User: The target is a bacterial MIP18 family-like domain-containing protein.

Target sequence: MTDPVDSAAVLAALSTVSDPEHGINIVDLGLVYGVDVAPGQVTVRLTLTSPGCPMGNLILGDAEEAVQGVVAPGTVVDLELVWEPPWGPERMSDAAKQHFGWD

Starting nanobody, numbered sequentially along the chain: EVQLVESGGGVVQPGGSLRLSCAASGFTVSDYNMYWYRQAAGIERELIASIRTHGKTRYVDSVKGRFTISRDNSENTMYLQMNSLRAEDTGLYYCAARNFNREDNRRYWGQGTLVTVSS

The two are predicted to dock like this:
Amino acid sequence: MTDPVDSAAVLAALSTVSDPEHGINIVDLGLVYGVDVAPGQVTVRLTLTSPGCPMGNLILGDAEEAVQGVVAPGTVVDLELVWEPPWGPERMSDAAKQHFGWD
Amino acid sequence: EVQLVESGGGVVQPGGSLRLSCAASGFTVSDYNMYWYRQAAGIERELIASIRTHGKTRYVDSVKGRFTISRDNSENTMYLQMNSLRAEDTGLYYCAARNFNREDNRRYWGQGTLVTVSS
């Protein structure tokens, strides 16, 4: 039996991943919609700030690697790019809103 | 159509070297995140190395310093240079590719190439 996946560790790993267009990590930017844990598998539901963003491979690739680094070997890590609900600035953390002058 | 074909596997003594190739068709290797996985008998397939679209590489600790992932855009091929091979490196080696910027963003797999490290 593989060790249980720690969703808090997954979120912490995701917070090391930056969106290069906005200069802030993807958790604070509100791009992580969820972390679903099952035996031997982690699925992360992610979005981008717009469908036209060309950074998906960079951001999602970085996120995939970050999560792989905190789960047991053999754990399936899958990233699911989702568009519903559409991202909006209200999803940012308080720190990110201060960074952009949104609050 | 996306296809990945691995080659270069074989039987090698401990301490030896092999270079695996993953020839791609249906896409340009620099547009995809690309990966090497291995599967030993009775064990689930594990990711061992990756190279992303912007060129960053990553390795699991067990192969770091011994294995080098690379790609050659002119040959549309990814490579895994494996040095200082050990018995525990024995297994079936798969390449994989994924492009999150496509509507069909599923992971594509090769058929695998067998590496046996045996004295």

Expert: All structures and binding changes here come from computed predictions of each variant's interface, not from measurements.

User: Is the binder mutation N101D deleterious to binding?

Expert: No, it is predicted to be neutral. It puts a negative charge in CDR3, but neither version docks convincingly, so there are no reliable contacts to compare. The starting design remains the parent.

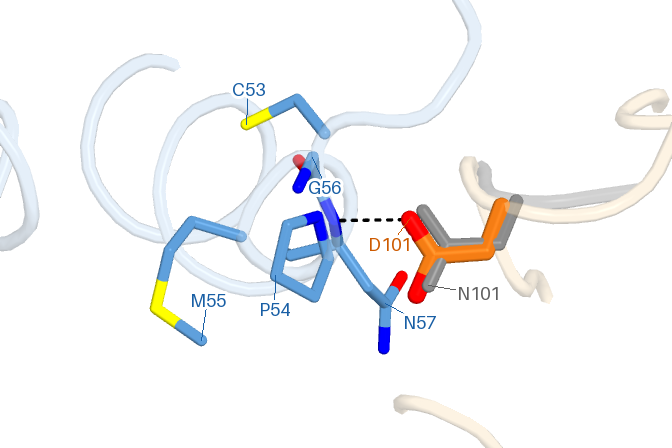
N101D, with the old side chain in gray, the new one in orange and target residues C53 to N57 in blue. Here and below, any dashes link polar atoms that lie close in one sampled model; only those that persist from model to model count as bonds in the text.

User: How should R107F rank against the parent?

Expert: Below it in predicted binding. An aromatic ring replaces a positive charge in CDR3, but the binder's placement stays uncertain, so contacts cannot explain the drop.

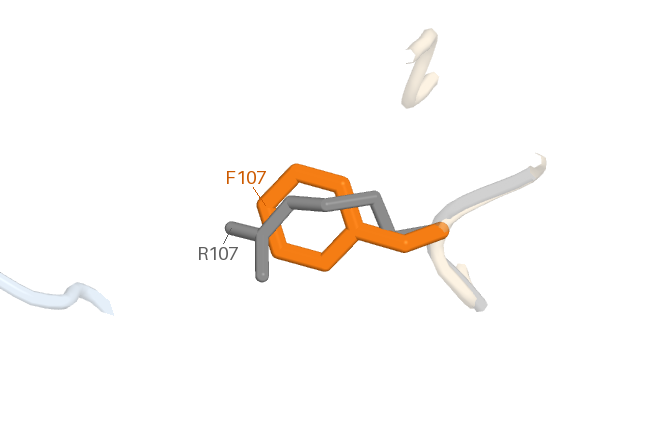
R107F, with the old binder laid onto the new pose and no target residue close enough to draw.

User: Would K56R make the nanobody bind any differently?

Expert: Yes, it is predicted to bind more strongly. The complex now has a well-defined arrangement, with R56 in CDR2 forming salt bridges to the target's helix residues D62 and E65. Arginine's broad guanidinium group probably spans both acids better than lysine's amine. This variant becomes the parent.

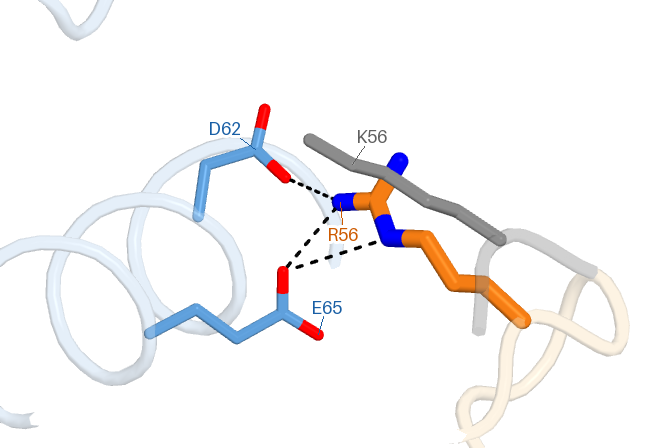
K56R beside target residues D62 and E65.

User: What does R56N do to the interaction?

Expert: It loosens the modelled interaction greatly. Where R56 bridges to the target's D62 and E65, the mutant has no dependable placement. Asparagine is neutral and likely too short to reach them, so R56 stays.

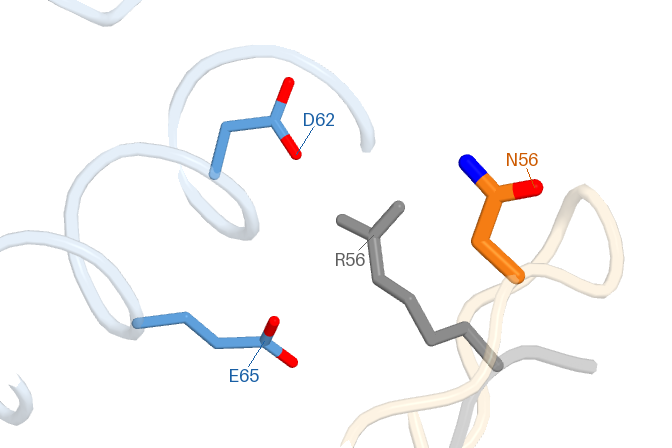
R56N beside target residues D62 and E65.

User: Does N99K damage binding?

Expert: It does; predicted binding suffers. In CDR3, N99 hydrogen-bonds to the target's N57, which lysine only grazes. The binder's R102 gains packing against target P51 and W83, but its R52 and N101 lose hydrogen bonds to the target backbone at N57 and P54 respectively, and its F100 leaves target G56. The longer side chain seems to unsettle its neighbours.

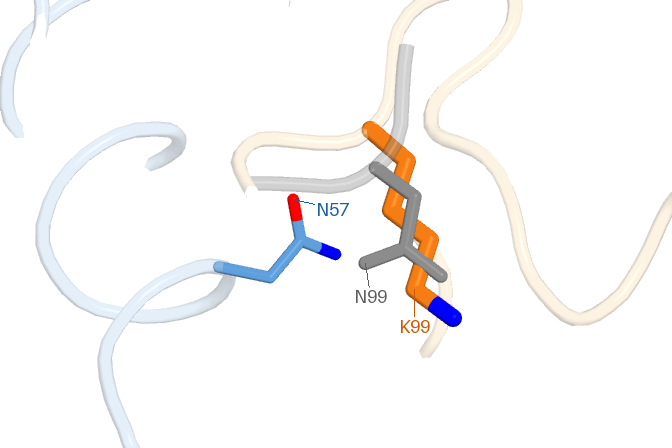
N99K beside target residue N57.

User: Should F100V be avoided?

Expert: Yes, predicted binding drops sharply. The parent's F100, in CDR3, lies against target G56, N57, L60 and L79, and its backbone hydrogen-bonds to N57. With valine, the docking becomes uncertain, perhaps because such a small side chain cannot cover this partly hydrophobic patch.

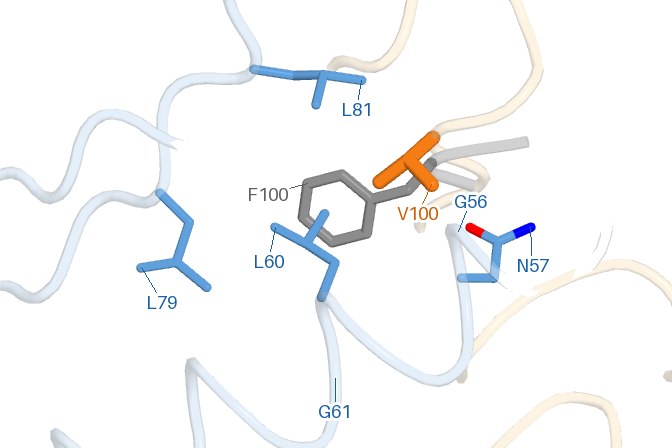
F100V with target residues G56, N57, L60, G61, L79 and L81.

User: Is R52N deleterious?

Expert: Yes, severely so in the prediction. R52 in CDR2 forms salt bridges with the target's D62 and E65, rests against G61 and E65, and hydrogen-bonds to the backbone of N57 and L58. Asparagine presumably lacks the reach and charge for this, and no credible complex emerges.

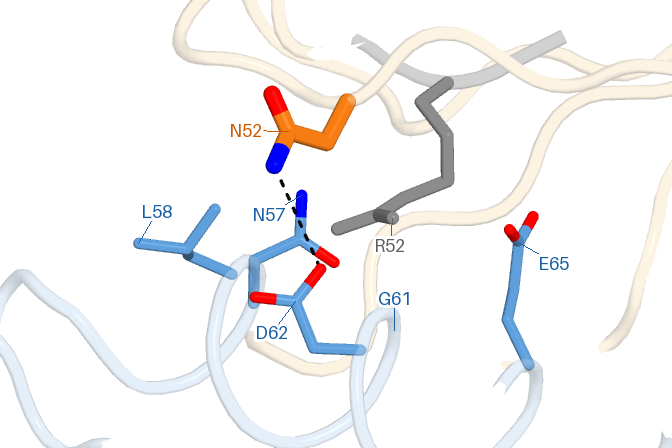
R52N with target residues N57, L58, G61, D62 and E65.

User: Where does R107E rank against the parent?

Expert: Far below it in computed binding. In this parent, R107 forms a salt bridge with the target's E64. Glutamate would set acid against acid, which may be why the binder no longer finds a clear position.

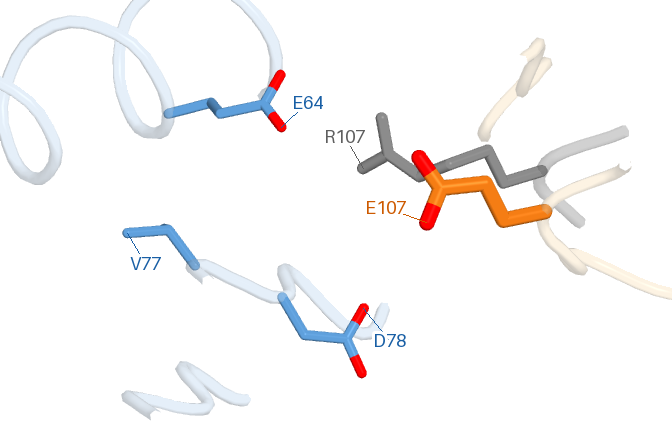
R107E with target residues E64, V77 and D78.

User: Would R52F bind any differently from the parent?

Expert: Yes, far more weakly, the prediction says. Phenylalanine has bulk, but cannot reproduce arginine's salt bridges to target D62 and E65 or its hydrogen bonds to the backbone. The docking turns unreliable, suggesting that size alone is not enough.

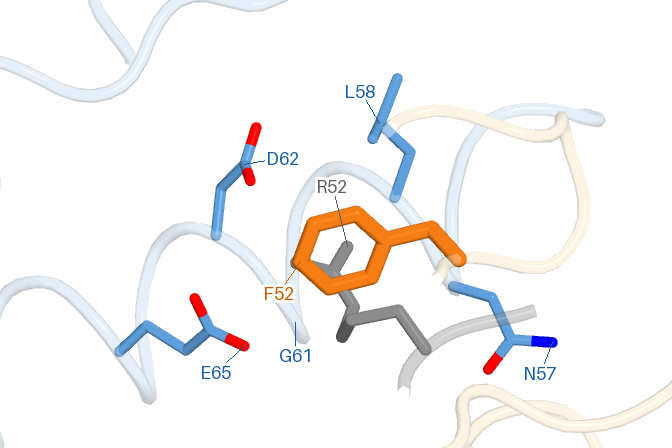
R52F with target residues N57, L58, G61, D62 and E65.

User: Say what R52L does to the interaction.

Expert: It is expected to loosen it greatly. Arginine's network around target D62 and E65 gives way to an unresolved binding mode. A hydrocarbon side chain is probably a poor partner for these acids. The parent still carries only K56R.

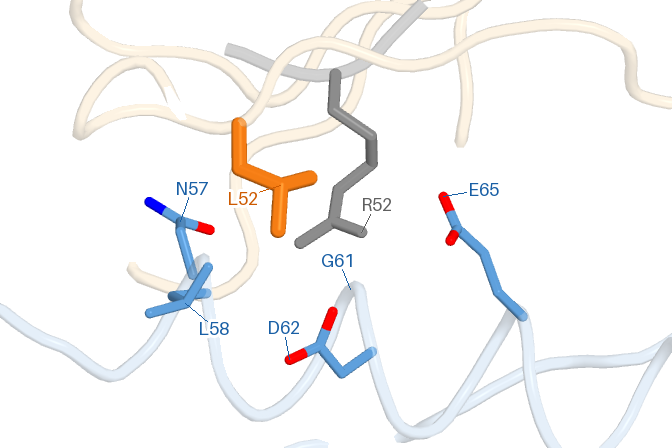
R52L with target residues N57, L58, G61, D62 and E65.

User: Assess whether T53S damages binding.

Expert: It doesn't; predicted binding improves. T53 in CDR2 only brushes the target's N57, whereas serine hydrogen-bonds to it, perhaps because losing the methyl group frees the hydroxyl to turn. Meanwhile, the binder gives up R98's salt bridge to target D78, N99's hydrogen bond to target N57 and F100's packing against target G56, so contacts explain the gain only partly. K56R+T53S becomes the parent.

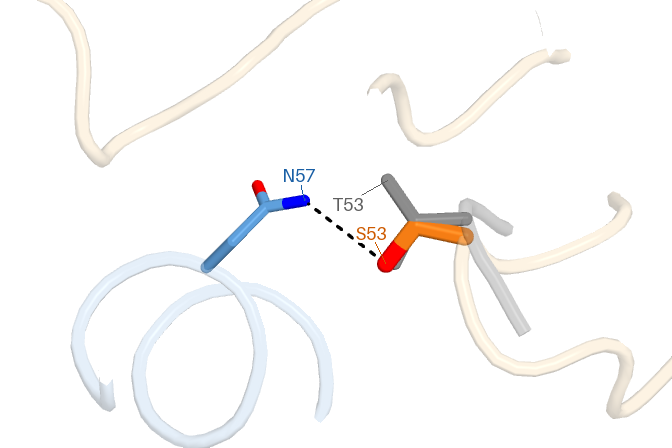
T53S beside target residue N57.

User: Should F100V be avoided on this parent?

Expert: Yes, computed binding again falls steeply. Here F100 sits against target N57, L60 and L79 and keeps its backbone hydrogen bond to N57, while the valine variant has no trustworthy placement. Valine has the same backbone groups, so lost side-chain packing is the likelier cause.

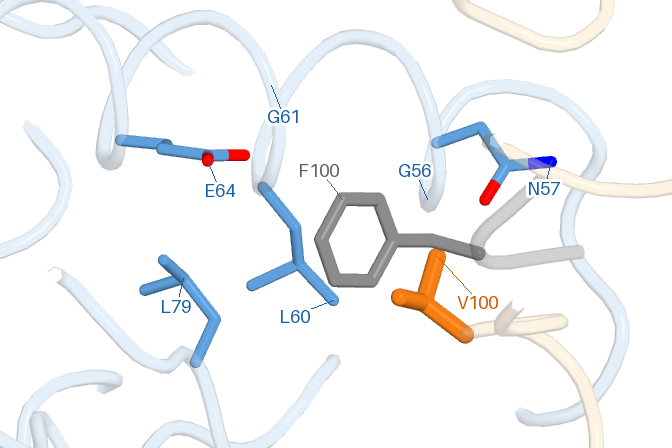
F100V with target residues G56, N57, L60, G61, E64 and L79.

User: Is N99T deleterious?

Expert: Yes, it is predicted to be highly deleterious. Both residues make only glancing contact with target N57, so the direct contact explains little. However, the binder's N101 loses its hydrogen bonds to the target backbone at P54, G56 and N57. A salt bridge from binder R98 to target D78 and packing of binder R102 against target P51 do not compensate. Threonine's branching may reshape CDR3.

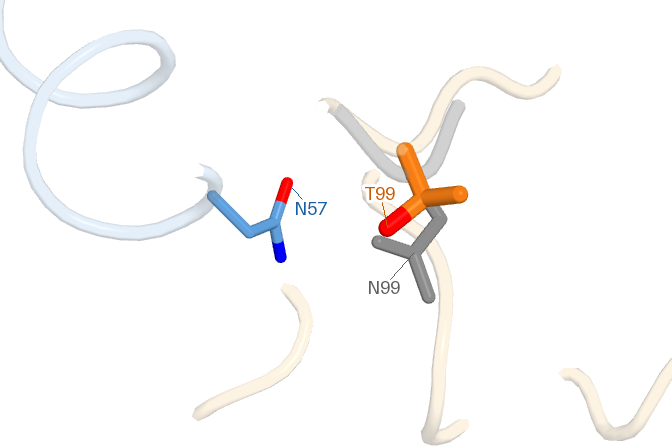
N99T beside target residue N57.

User: How should R52L rank against the current parent?

Expert: Below it in predicted binding. In this round leucine does dock, against target G61, but without R52's salt bridges and hydrogen bonds. The binder's R56 also loses target E65, and its N33 and S53 lose hydrogen bonds to target N57. In exchange, binder D31 hydrogen-bonds through its backbone to that asparagine, binder N33 leans on it, and binder H54 meets target L58. These seem poor substitutes for the charge pairing.

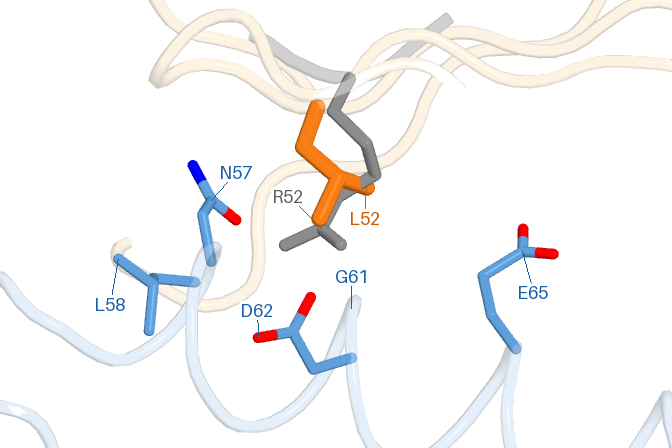
R52L with target residues N57, L58, G61, D62 and E65.

User: Would F100W change how the nanobody binds?

Expert: Yes, it is expected to bind more strongly. Tryptophan keeps the backbone hydrogen bond to target N57 and the contact with L60, while trading packing against N57 and L79 for E64 and L81. The larger ring probably fits better between the target's helix and strand. Binder N101 shifts a hydrogen bond from the target backbone at P54 to C53, and binder R52 and S53 lose theirs to target N57. This variant becomes the parent.

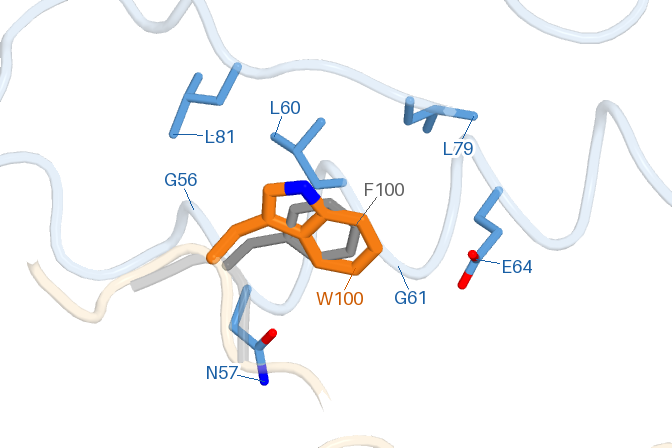
F100W with target residues G56, N57, L60, G61, E64, L79 and L81.

User: What does R52G do to the interaction?

Expert: It greatly loosens the predicted interaction. R52 pairs with the target's D62 and E65, lies against them and G61, and hydrogen-bonds to the L58 backbone; glycine scarcely reaches E65. Binder S53 regains its bond to target N57, while binder R98 loses one to the backbone of target L79. Removing the charged side chain is the likely cause, and R52 stays.

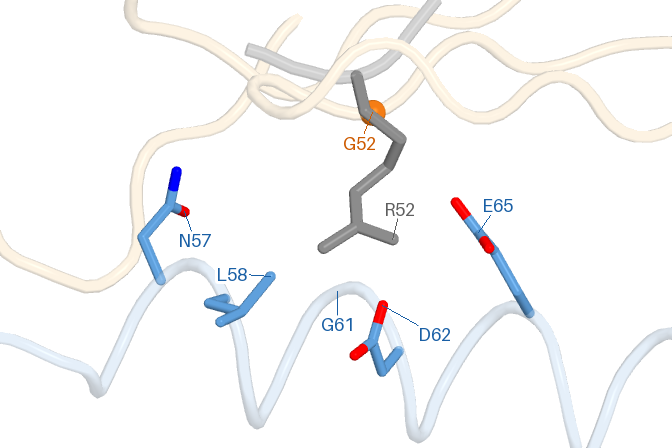
R52G with target residues N57, L58, G61, D62 and E65.

User: Which design ranks highest overall?

Expert: K56R+T53S+F100W, which ranks far above the start in predicted binding and has a confidently modelled interface.

Its sequence: EVQLVESGGGVVQPGGSLRLSCAASGFTVSDYNMYWYRQAAGIERELIASIRSHGRTRYVDSVKGRFTISRDNSENTMYLQMNSLRAEDTGLYYCAARNWNREDNRRYWGQGTLVTVSS

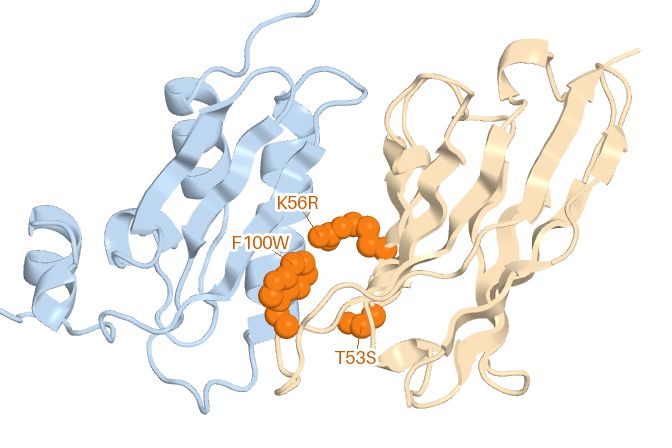
The whole complex, with the target in pale blue, the binder in pale orange and the K56R+T53S+F100W side chains as orange spheres.

User: What does this target want from a binder?

Expert: The predictions favor positive charge along its acidic helix: arginines at binder positions 52 and 56 for target D62 and E65, and at 107 for target E64. They also favor a large aromatic at binder position 100, with tryptophan against target L60, E64 and L81 the best of those tried.

Around target N57, they prefer compact polar binder residues: asparagine at 99, and serine over threonine at 53, although serine's hydrogen bond does not persist. Binder N33 and N101 also hydrogen-bond in this region, though N33 is untested and N101D is neutral in the uncertainly docked start.

In the binder, they disfavor uncharged replacements at 52, 56 and 107, an acid at 107, valine at 100, and lysine or threonine at 99, where a residue with little direct contact appears to support its neighbours.